Sequence changes in a minibinder directed at a fungal transcription factor domain-containing protein

A tryptophan on a target helix, ringed by side chains from two binder helices, is the most distinctive residue of this site. The target is a transcription factor domain-containing protein from leotiomyceta, possibly a single domain of it, and the binder is an 89-residue minibinder. All structures here are predicted, and every effect on binding is computed from them rather than measured.

Target sequence: MALEARVASLEKQLAAQNEGLGSPDSMKDNSRREQDEVVSVVTAPVSDPSADGTTGEEAMDDLANALGCFTLGEIGELRYFGASSNFSIIQNHSIKVPSSIQARNRGIEAARKMPKLFKPTDELRDHLLTLFWRWQNSWQYIVPRELFVRDLYVDKVGRYCTPLLLTAILAVSSRYSPRLELRTDPDDANTAGEAFAAQAKTMLHFEYEAPTTSTVQATALLGLYWASIDNEGLGFMFIGMASRMAMNLGLHSDCSPYAAKGLVSDDDVEARNVTFWGIYVLDK

Starting binder sequence: GRGGRDDRERDEEMERYLEERYNRYFDSMYELLRDPDLDDPEDREYLKILRDELRFMLRFLRRFRDFPVYEKLSKEIEKFLDEIDDLLS

Predicted complex (target, then binder):
């Protein structure tokens, strides 16, 4: 029942993409949303199975075979359907994909309303990022550094560096810093990064409804944060949630054949593979 | 079981992955321990933080005790822990 609604939604998204989304809801970044949907349509094969009876059905069958057990989200991310036979539903219906952009924006707004929002200076952020690359991400490799850094400083698209992911990185990295300003109680080292962790947890509350690869990375890092302050139960729960999100996104499947067909970028394949291995080792 | 060869290839890939990632951490630790400033209280606190991290890494590594790389990596972690303990004594 919910799967049929999801299939219908994807078909509407593809049709609306071709008609030019001239009637956006009152969202702030319509040009980005239109570009993302156009990119999705451009990377997808024929979108109208009923345009020419027999030929349309063969084109839709080819699309279903090309995507396999995957569908495309708003920003071109692959999502996995698993063994629940969602493939047969895709053949005849569009899939309603929850908006990852709307979930992200709701999380950001919620975090901005927190009573003790901590905004780091660029110097403090860069100090913590240096510690992250050196001591955390070196051996528990979850975040592809070059993709993250390029997105943070150059592209600023929000594909590989998101407010949730950055905040989760700052939370876990605070544990490696002797700077007392990171502690909510300067006499308790276990309070380092607590403000960042609270902000990230608030954003995650909304993002888990429509996770992306960066959402998986952030969830795992928060799990590591909780474990580092002796909250093993919460750490275990967050790592388990990250593992479930990874399966939902199909990170366990090799997407390089889809990159060879131009359906996803090589950077997206790298990010998925790095994240999968990091989660796989972490959840062992 | 039936997937024995595929499982062994996955285990071999896991072992290479673990060794690669742990060696990156060890490279950073070697660089730090080459010339520590033990008279700086902030540097002593930093060493204590990293000692706690190495203890966590050792506990975490026990999940992989059936892998041949376990002994090699565990010994390296213990060597760093001994070095830090000596520096802090």
């Amino acid at each position: 029942m919910a799967l049929e609604a999801r299939v219908a939604s994807l078909e509407k998204q593809l049709a609306a993409q071709n008609e030019g989304l001239g009637s956006p809801d009152s969202m702030k970044d319509n040009s980005r949303r239109e570009q993302d949907e156009v990119v999705s349509v451009v990377t997808a094969p024929v979108s109208d199975p009923s345009a020419d009876g027999t030929t349309g059905e063969e084109a839709m069958d080819d699309l279903a075979n090309a995507l396999g057990c995957f569908t495309l989200g708003e920003i071109g991310e692959l999502r996995y359907f698993g063994a629940s036979s969602n493939f047969s539903i895709i053949q005849n219906h569009s899939i309603k994909v929850p908006s990852s952009i709307q979930a992200r924006n709701r999380g950001i707004e919620a975090a901005r309303k927190m009573p003790k929002l901590f905004k780091p200076t660029d110097e403090l952020r860069d100090h913590l990022l240096t510690l992250f690359w050196r001591w955390q991400n070196s051996w528990q490799y979850i975040v592809p550094r070059e993709l993250f850094v390029r997105d943070l400083y150059v592209d600023k698209v929000g594909r590989y560096c998101t407010p949730l992911l950055l905040t989760a990185i700052l939370a876990v990295s605070s544990r490696y810093s002797p700077r007392l300003e990171l502690r909510t109680d300067p006499d308790d080292a276990n309070t380092a990064g607590e403000a960042f962790a609270a902000q990230a947890k608030t954003m995650l509350h909304f993002e888990y409804e429509a996770p992306t690869t960066s959402t998986v990375q952030a969830t795992a890092l928060l799990g590591l944060y909780w474990a580092s302050i002796d909250n093993e139960g919460l750490g275990f729960m967050f790592i388990g949630m990250a593992s479930r999100m990874a399966m939902n996104l199909g990170l366990h499947s090799d997407c390089s054949p889809y990159a060879a067909k131009g359906l996803v970028s090589d950077d997206d394949v790298e990010a998925r593979n790095v994240t999968f291995w990091g989660i796989y080792v972490l959840d062992k | 079981g039936r997937g024995g060869r595929d499982d062994r290839e996955r285990d071999e890939e896991m072992e290479r992955y673990l060794e690669e990632r742990y060696n990156r951490y060890f490279d950073s630790m070697y660089e730090l321990l080459r010339d520590p400033d033990l008279d700086d209280p902030e540097d002593r606190e930093y060493l204590k933080i990293l000692r706690d991290e190495l203890r966590f890494m050792l506990r975490f590594l026990r999940r992989f005790r059936d892998f041949p790389v376990y002994e090699k990596l565990s010994k390296e972690i213990e060597k760093f822990l001994d070095e830090i303990d000596d520096l802090l004594s």

The tryptophan is target Trp139. Binder helix 1 runs from target Trp277, Tyr280 and Val281 past Trp139 to Trp135, and helix 2 returns from target Pro178 and Tyr176 past Trp139 to Leu282 and Lys284. Residues numbered above 89 belong to the target, and the others to the binder unless stated otherwise. Each mutant is made from, and compared with, the best design so far, called the baseline.

(1) M14V, Y22I and E53V together lower predicted affinity relative to the baseline. Val14 keeps Tyr280 and Val281 but no longer reaches Trp277 or Lys284, while Ile22 still lies against Trp139. Val53 stays on Tyr176 but cannot make the glutamate's hydrogen bonds to that residue and Trp139. The shorter side chains may together cover the site less well, although no single change can be blamed. The starting design remains the baseline.

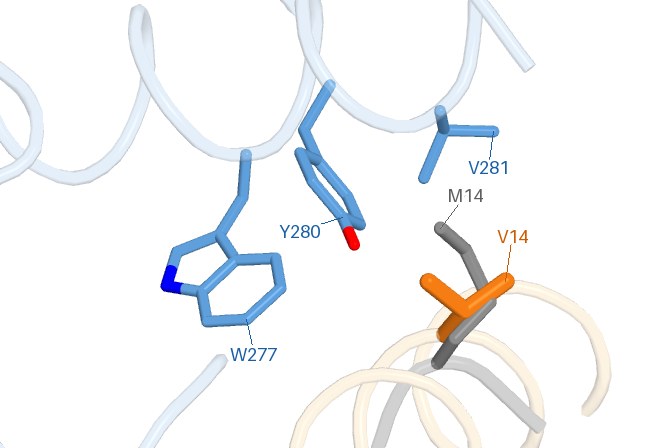
M14V with target Trp277, Tyr280 and Val281, the old binder laid onto the new pose; close-ups show the old side chain in gray, the new in orange and target residues in blue. Dashes in these pictures mark polar contacts in a single prediction; the text counts only contacts that most of the models share.

(2) Computationally, the mutant carrying M14D, Y17I and F60E binds far less favorably than the baseline. Met14 and Tyr17 on helix 1 and Phe60 on helix 2 originally converge on Val281 and touch nearby aromatic rings, and Tyr17 hydrogen-bonds to the Tyr141 backbone. The mutant cannot be placed reliably, so its contacts are unknown, but burying two carboxylates on this nonpolar surface would probably be costly. It is discarded.

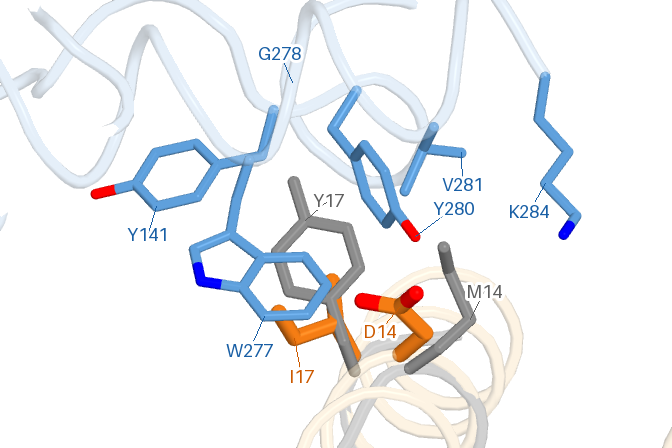
M14D and Y17I, with the mutant laid onto the earlier design's pose, beside target Tyr141, Trp277, Tyr280 and Val281.

(3) Once Y25I and F56L are made, the binder is expected to grip the target more loosely than the baseline does. Ile25 retains Trp135 and Trp139 and adds Ser138, whereas Leu56 trades Trp139 for Ser228. Tyr46 also loses Leu131. Aromatic rings may suit the tryptophan surface better than smaller, branched side chains, and neither change is kept.

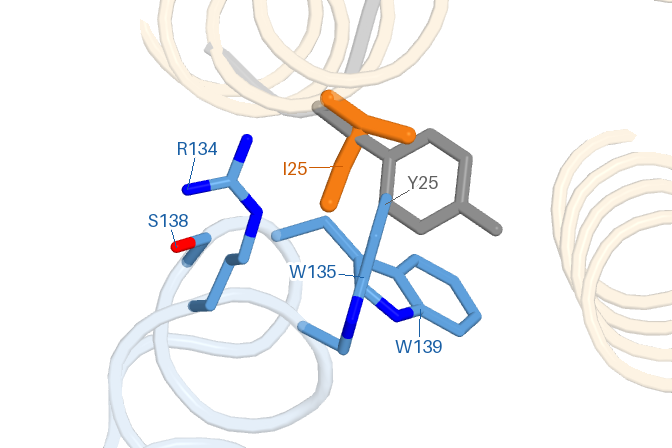
Y25I with target Trp135, Ser138 and Trp139, the old binder laid onto the new pose.

(4) Judged against the baseline, Y22Q with R24E confers greatly diminished predicted binding. Gln22 exchanges contact with Trp139 for a hydrogen bond to the Ser138 backbone, and Glu24 loses the arginine's marginal contact with Ser138. The binder shifts, and Arg10 and Glu13 both leave Trp277. A polar amide may be a poor substitute for nonpolar cover over Trp139, though the charge reversal could also contribute. The baseline stands.

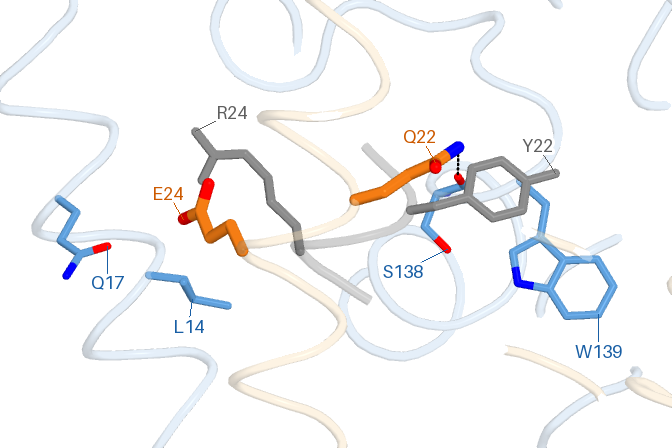
Y22Q and R24E near target Ser138 and Trp139, the old binder laid onto the new pose.

(5) With R21G and E53T, the binder is predicted to perform like the baseline. Gly21 only grazes the target, giving up the arginine's hydrogen bonds to the Asn137 and Ser138 backbones. Thr53 touches Tyr176 but lacks both of the glutamate's hydrogen bonds. These bonds appear dispensable here, perhaps because Arg24 takes over at Ser138 and Tyr17 settles against Tyr141 and Gly278. The changes are not carried forward.

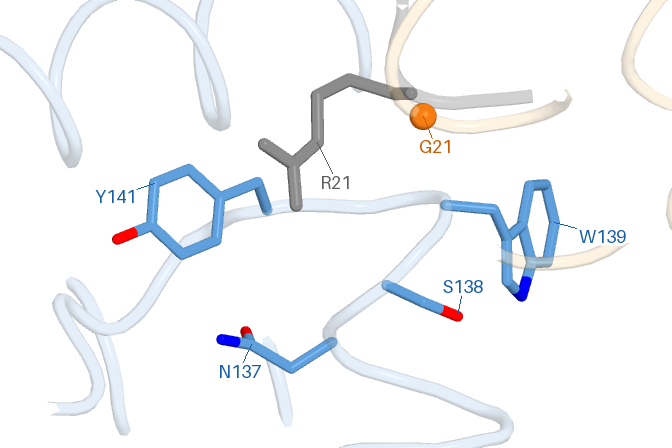
R21G with target Asn137, Ser138, Trp139 and Tyr141.

(6) On receiving R21K, E42D and M57R, the modelled binder holds the target much more loosely. Lys21 keeps Trp139 and Tyr141 without the backbone hydrogen bonds, and Asp42 scarcely reaches Pro178. Arg57 stays on Trp139 and bonds to Tyr176, while Glu53 loses its bond to Trp139. Since mutant 5 tolerates losing the same bonds, the charge replacing Met57 is a plausible, unproven cause. All three changes are dropped.

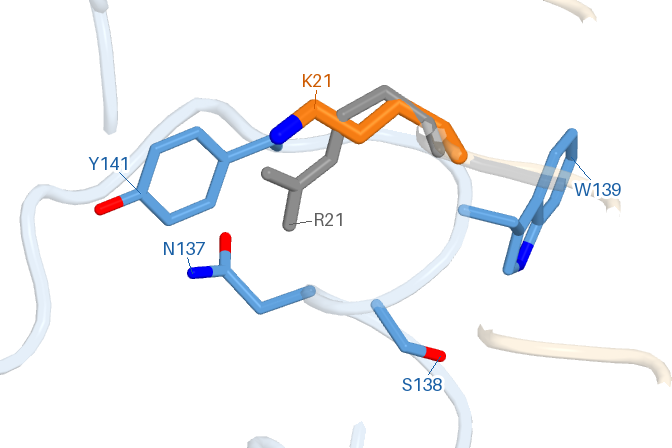
R21K with target Asn137, Ser138, Trp139 and Tyr141.

(7) L32M and L50A together raise predicted affinity above the baseline. Met32 rests on Trp135 as the leucine did, while Ala50 no longer reaches it. Along helix 2, Tyr46 gives up Leu131 and its hydrogen bond to Trp135 for Pro178, and Glu45 gains Pro178 and a salt bridge with Arg183. The smaller residue at position 50 may let the helix settle toward this target loop, but the two changes are not tested separately. This mutant becomes the baseline.

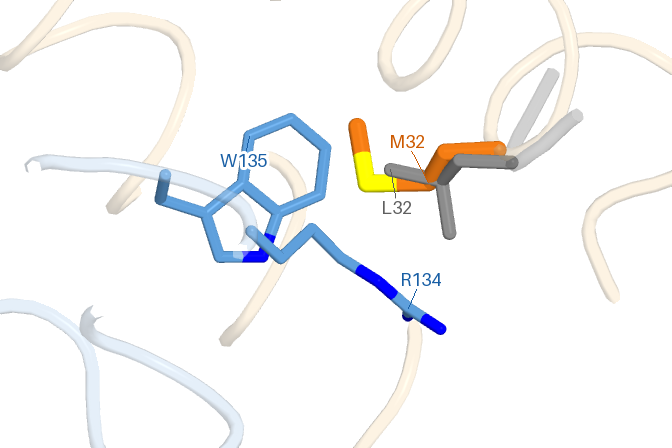
L32M with target Arg134 and Trp135.

(8) In the computation, the mutant carrying Y22F and Y25F binds comparably to the baseline. Both rings remain against Trp139, and Phe25 also keeps Trp135. Nearby, Tyr46 gains contact with Trp135 as Ser28 and Met32 lose it. The tyrosines seem to contribute through their rings, with little need for the hydroxyl groups. The baseline is unchanged.

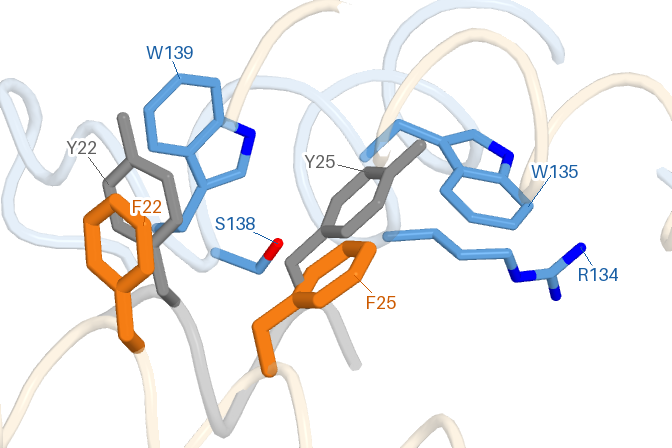
Y25F and Y22F with target Arg134, Trp135, Ser138 and Trp139.

(9) Once E13R and Y46S are made, the predicted grip is much looser than that of the baseline. Arg13 still touches Trp277, but Ser46 loses Pro178 and finds no lasting partner. Ser28 and Met29 also leave Trp135, although Glu53 gains a salt bridge with Arg175. The missing ring may deprive this end of the interface of support, or the charge reversal at position 13 may be unfavorable. Neither change is retained.

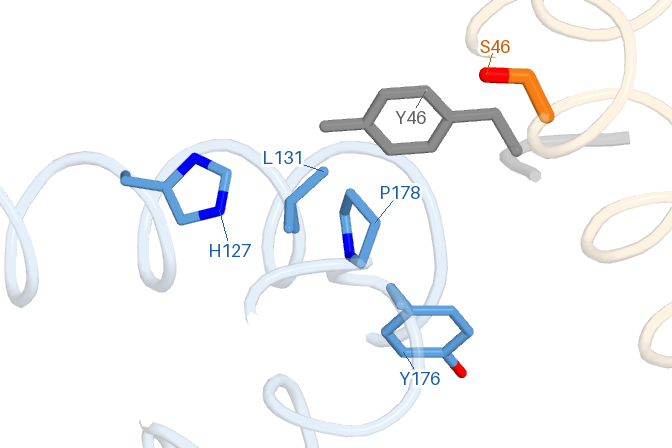
Y46S with target His127, Leu131, Tyr176 and Pro178.

(10) Against the baseline, G3F with I49L confers essentially no change in computed binding. Leu49 meets Tyr176 and Ser177 just as the isoleucine did. In the binder's N-terminal loop, Phe3 reaches Phe276 and Tyr280, where glycine had no stable contact, and Arg2 also joins the interface. The cost of ordering a flexible tail may offset these additions. The mutant is set aside.

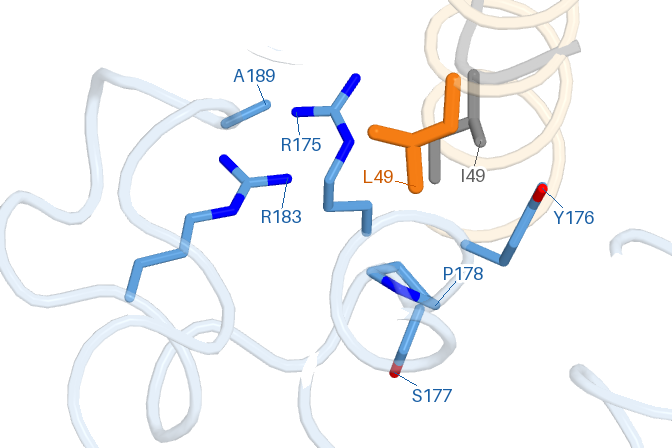
I49L with target Tyr176, Ser177, Pro178 and Arg183.

(11) With R10Y and F64H, the binder is predicted to underperform the baseline by a wide margin. Tyr10 keeps the arginine's contacts with Trp277 and Tyr280, while His64 retains Lys284 but loses Val281. The more polar imidazole may cover the valine poorly, yet so small a difference in contacts hardly explains the size of the effect. Both changes are rejected.

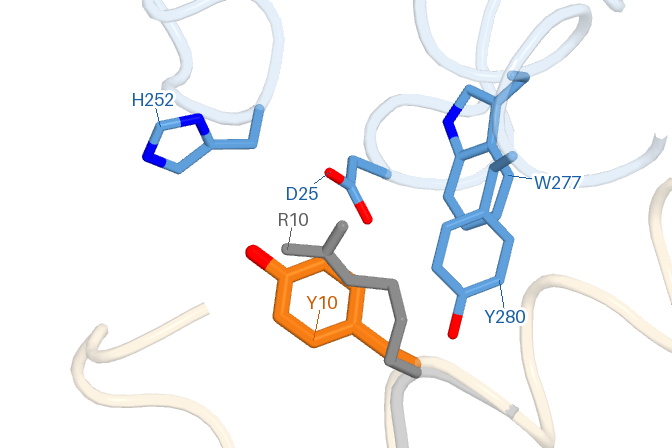
R10Y with target His252, Trp277 and Tyr280, the old binder laid onto the new pose.

(12) With M32F and R63K in place, the modelled binder attaches more loosely. Phe32 keeps Trp135 and also reaches target Leu3. Lys63 preserves the hydrogen bond to the Leu282 backbone and adds contact with Lys284. Elsewhere, Met14 loses Trp277 and Phe56 loses Leu224, so the rigid ring at position 32 may disturb how the helices sit. The baseline is kept.

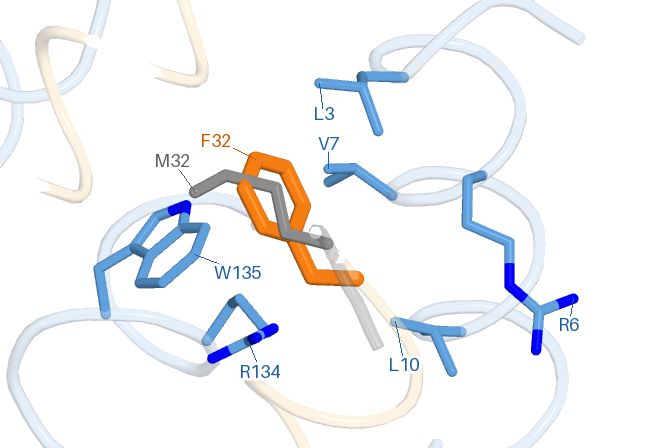
M32F with target residues Leu3, Val7, Arg134 and Trp135.

(13) R59G and R63Y sharply lower predicted affinity relative to the baseline. Before the changes, Arg59 forms a salt bridge with Asp230 and Arg63 donates a hydrogen bond to the Leu282 backbone. No dependable arrangement of the mutant complex emerges. This end of helix 2 probably benefits from long, basic side chains, and glycine may also weaken the helix. The mutant is discarded.

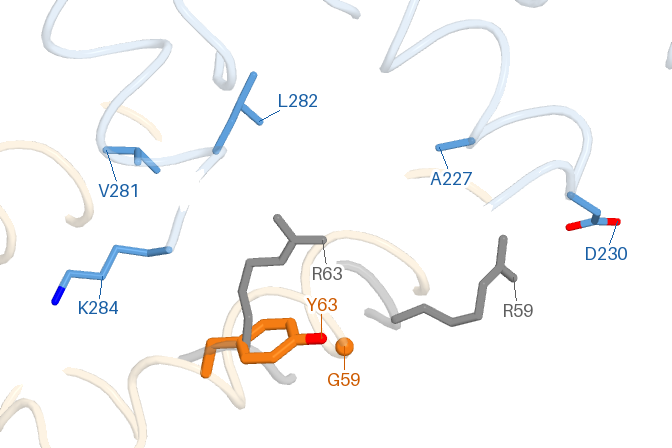
R63Y and R59G with target Asp230, Leu282 and Lys284.

(14) Computationally, the mutant carrying M14V, I49L and R63K binds more favorably than the baseline. Val14 keeps Tyr280 and exchanges Trp277 and Lys284 for Val281, while Leu49 preserves Tyr176 and Ser177. Lys63 lies against Lys284 and bonds to its backbone as well as that of Leu282, and Tyr17 gains packing with Tyr141. Each change has appeared in a mutant that did not improve (1, 10 and 12), so their value may depend on context or have been masked. All three enter the baseline.

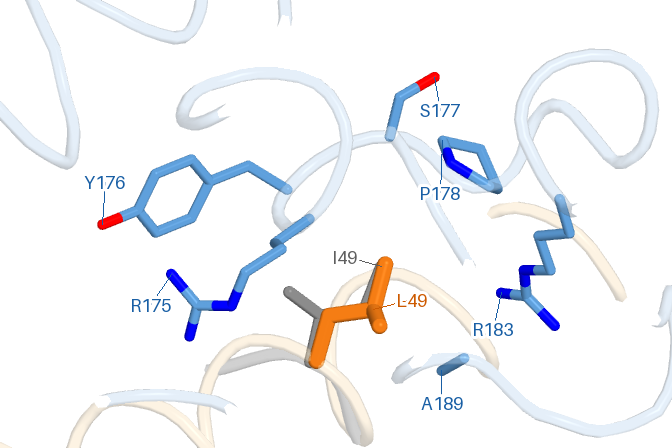
I49L with target Arg175, Tyr176, Ser177 and Pro178.

(15) Once R21G and Y25F are made, the binder is expected to grip about as tightly as the baseline. Phe25 maintains contact with Trp135 and Trp139. Gly21 again forfeits the arginine's hydrogen bonds and most of its packing, and Arg24 again bonds to the Ser138 backbone, supporting the idea that this neighbor compensates. The changes are not adopted.

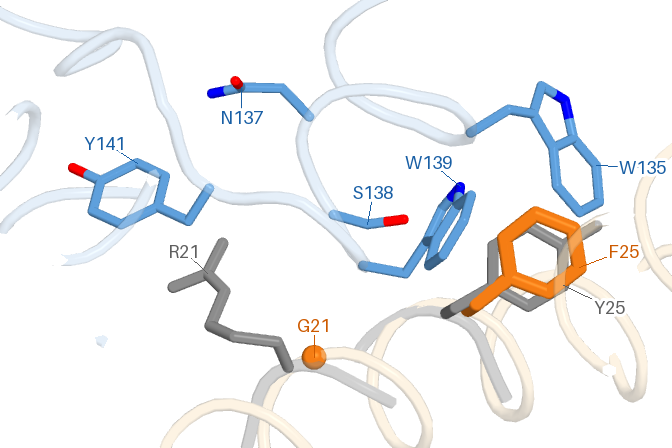
R21G and Y25F with target Trp135, Ser138, Trp139 and Tyr141.

(16) Judged against the baseline, G3F, E13R and M32F confer greatly diminished predicted binding. Phe3 merely brushes Met247, and Arg13 stays on Trp277. Phe32 extends from Trp135 to target residues Leu3 and Val7, and the binder shifts, gaining contacts with the target's N-terminal segment while Arg21 loses its bond to Asn137 and Ser28 leaves Trp135. E13R and M32F each occur in another unfavorable mutant, so either may be responsible. The baseline stands.

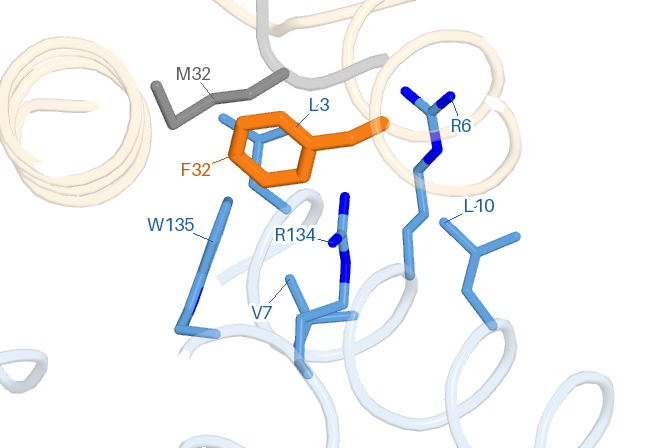
M32F with target residues Leu3, Arg6, Val7, Leu10 and Trp135.

The best design overall is mutant 14, which carries M14V, L32M, I49L, L50A and R63K. It is predicted to bind better than the starting design, and its interface is modelled with confidence.

Final binder sequence: GRGGRDDRERDEEVERYLEERYNRYFDSMYEMLRDPDLDDPEDREYLKLARDELRFMLRFLRKFRDFPVYEKLSKEIEKFLDEIDDLLS

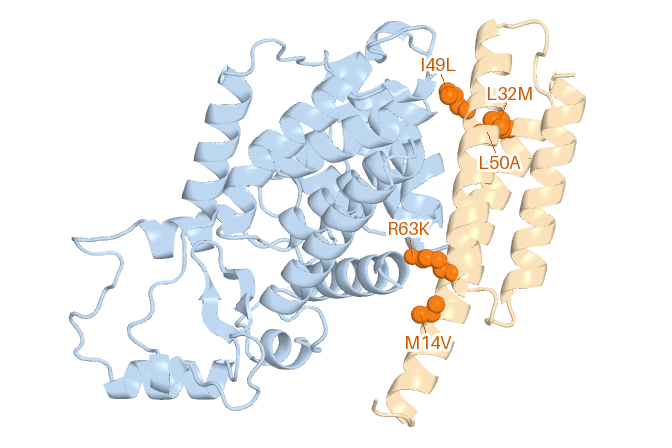
The final complex, with the target in pale blue, the binder in pale orange and side chains that differ from the start as orange spheres.

The predictions favor aromatic and nonpolar cover over the target's Trp135 and Trp139: tyrosine or phenylalanine at binder positions 22 and 25, methionine at 29, 32 and 57, and phenylalanine at 56 and 60. The patch around Val281 is similarly served by Val14, Tyr17, Phe60 and Phe64. Near Tyr176 and Pro178, the favored arrangement has Tyr46, leucine or isoleucine at 49, and a small Ala50 introduced together with Met32.

Charged side chains fit where they have partners, as Asp11 does with Lys284, Glu45 with Arg183, Arg59 with Asp230 and Lys63 with the target's C-terminal backbone. The hydrogen bonds of Arg21 and Glu53 appear replaceable, and added contacts from the binder's tail bring no predicted gain. Because every mutant combines changes, each assignment remains an inference. With that limit, the predictions argue against charged or more polar residues at 14, 22, 57, 60 and 64, loss of the rings at 17, 25, 46 and 56, removal of the basic pair at 59 and 63, arginine at 13 and phenylalanine at 32.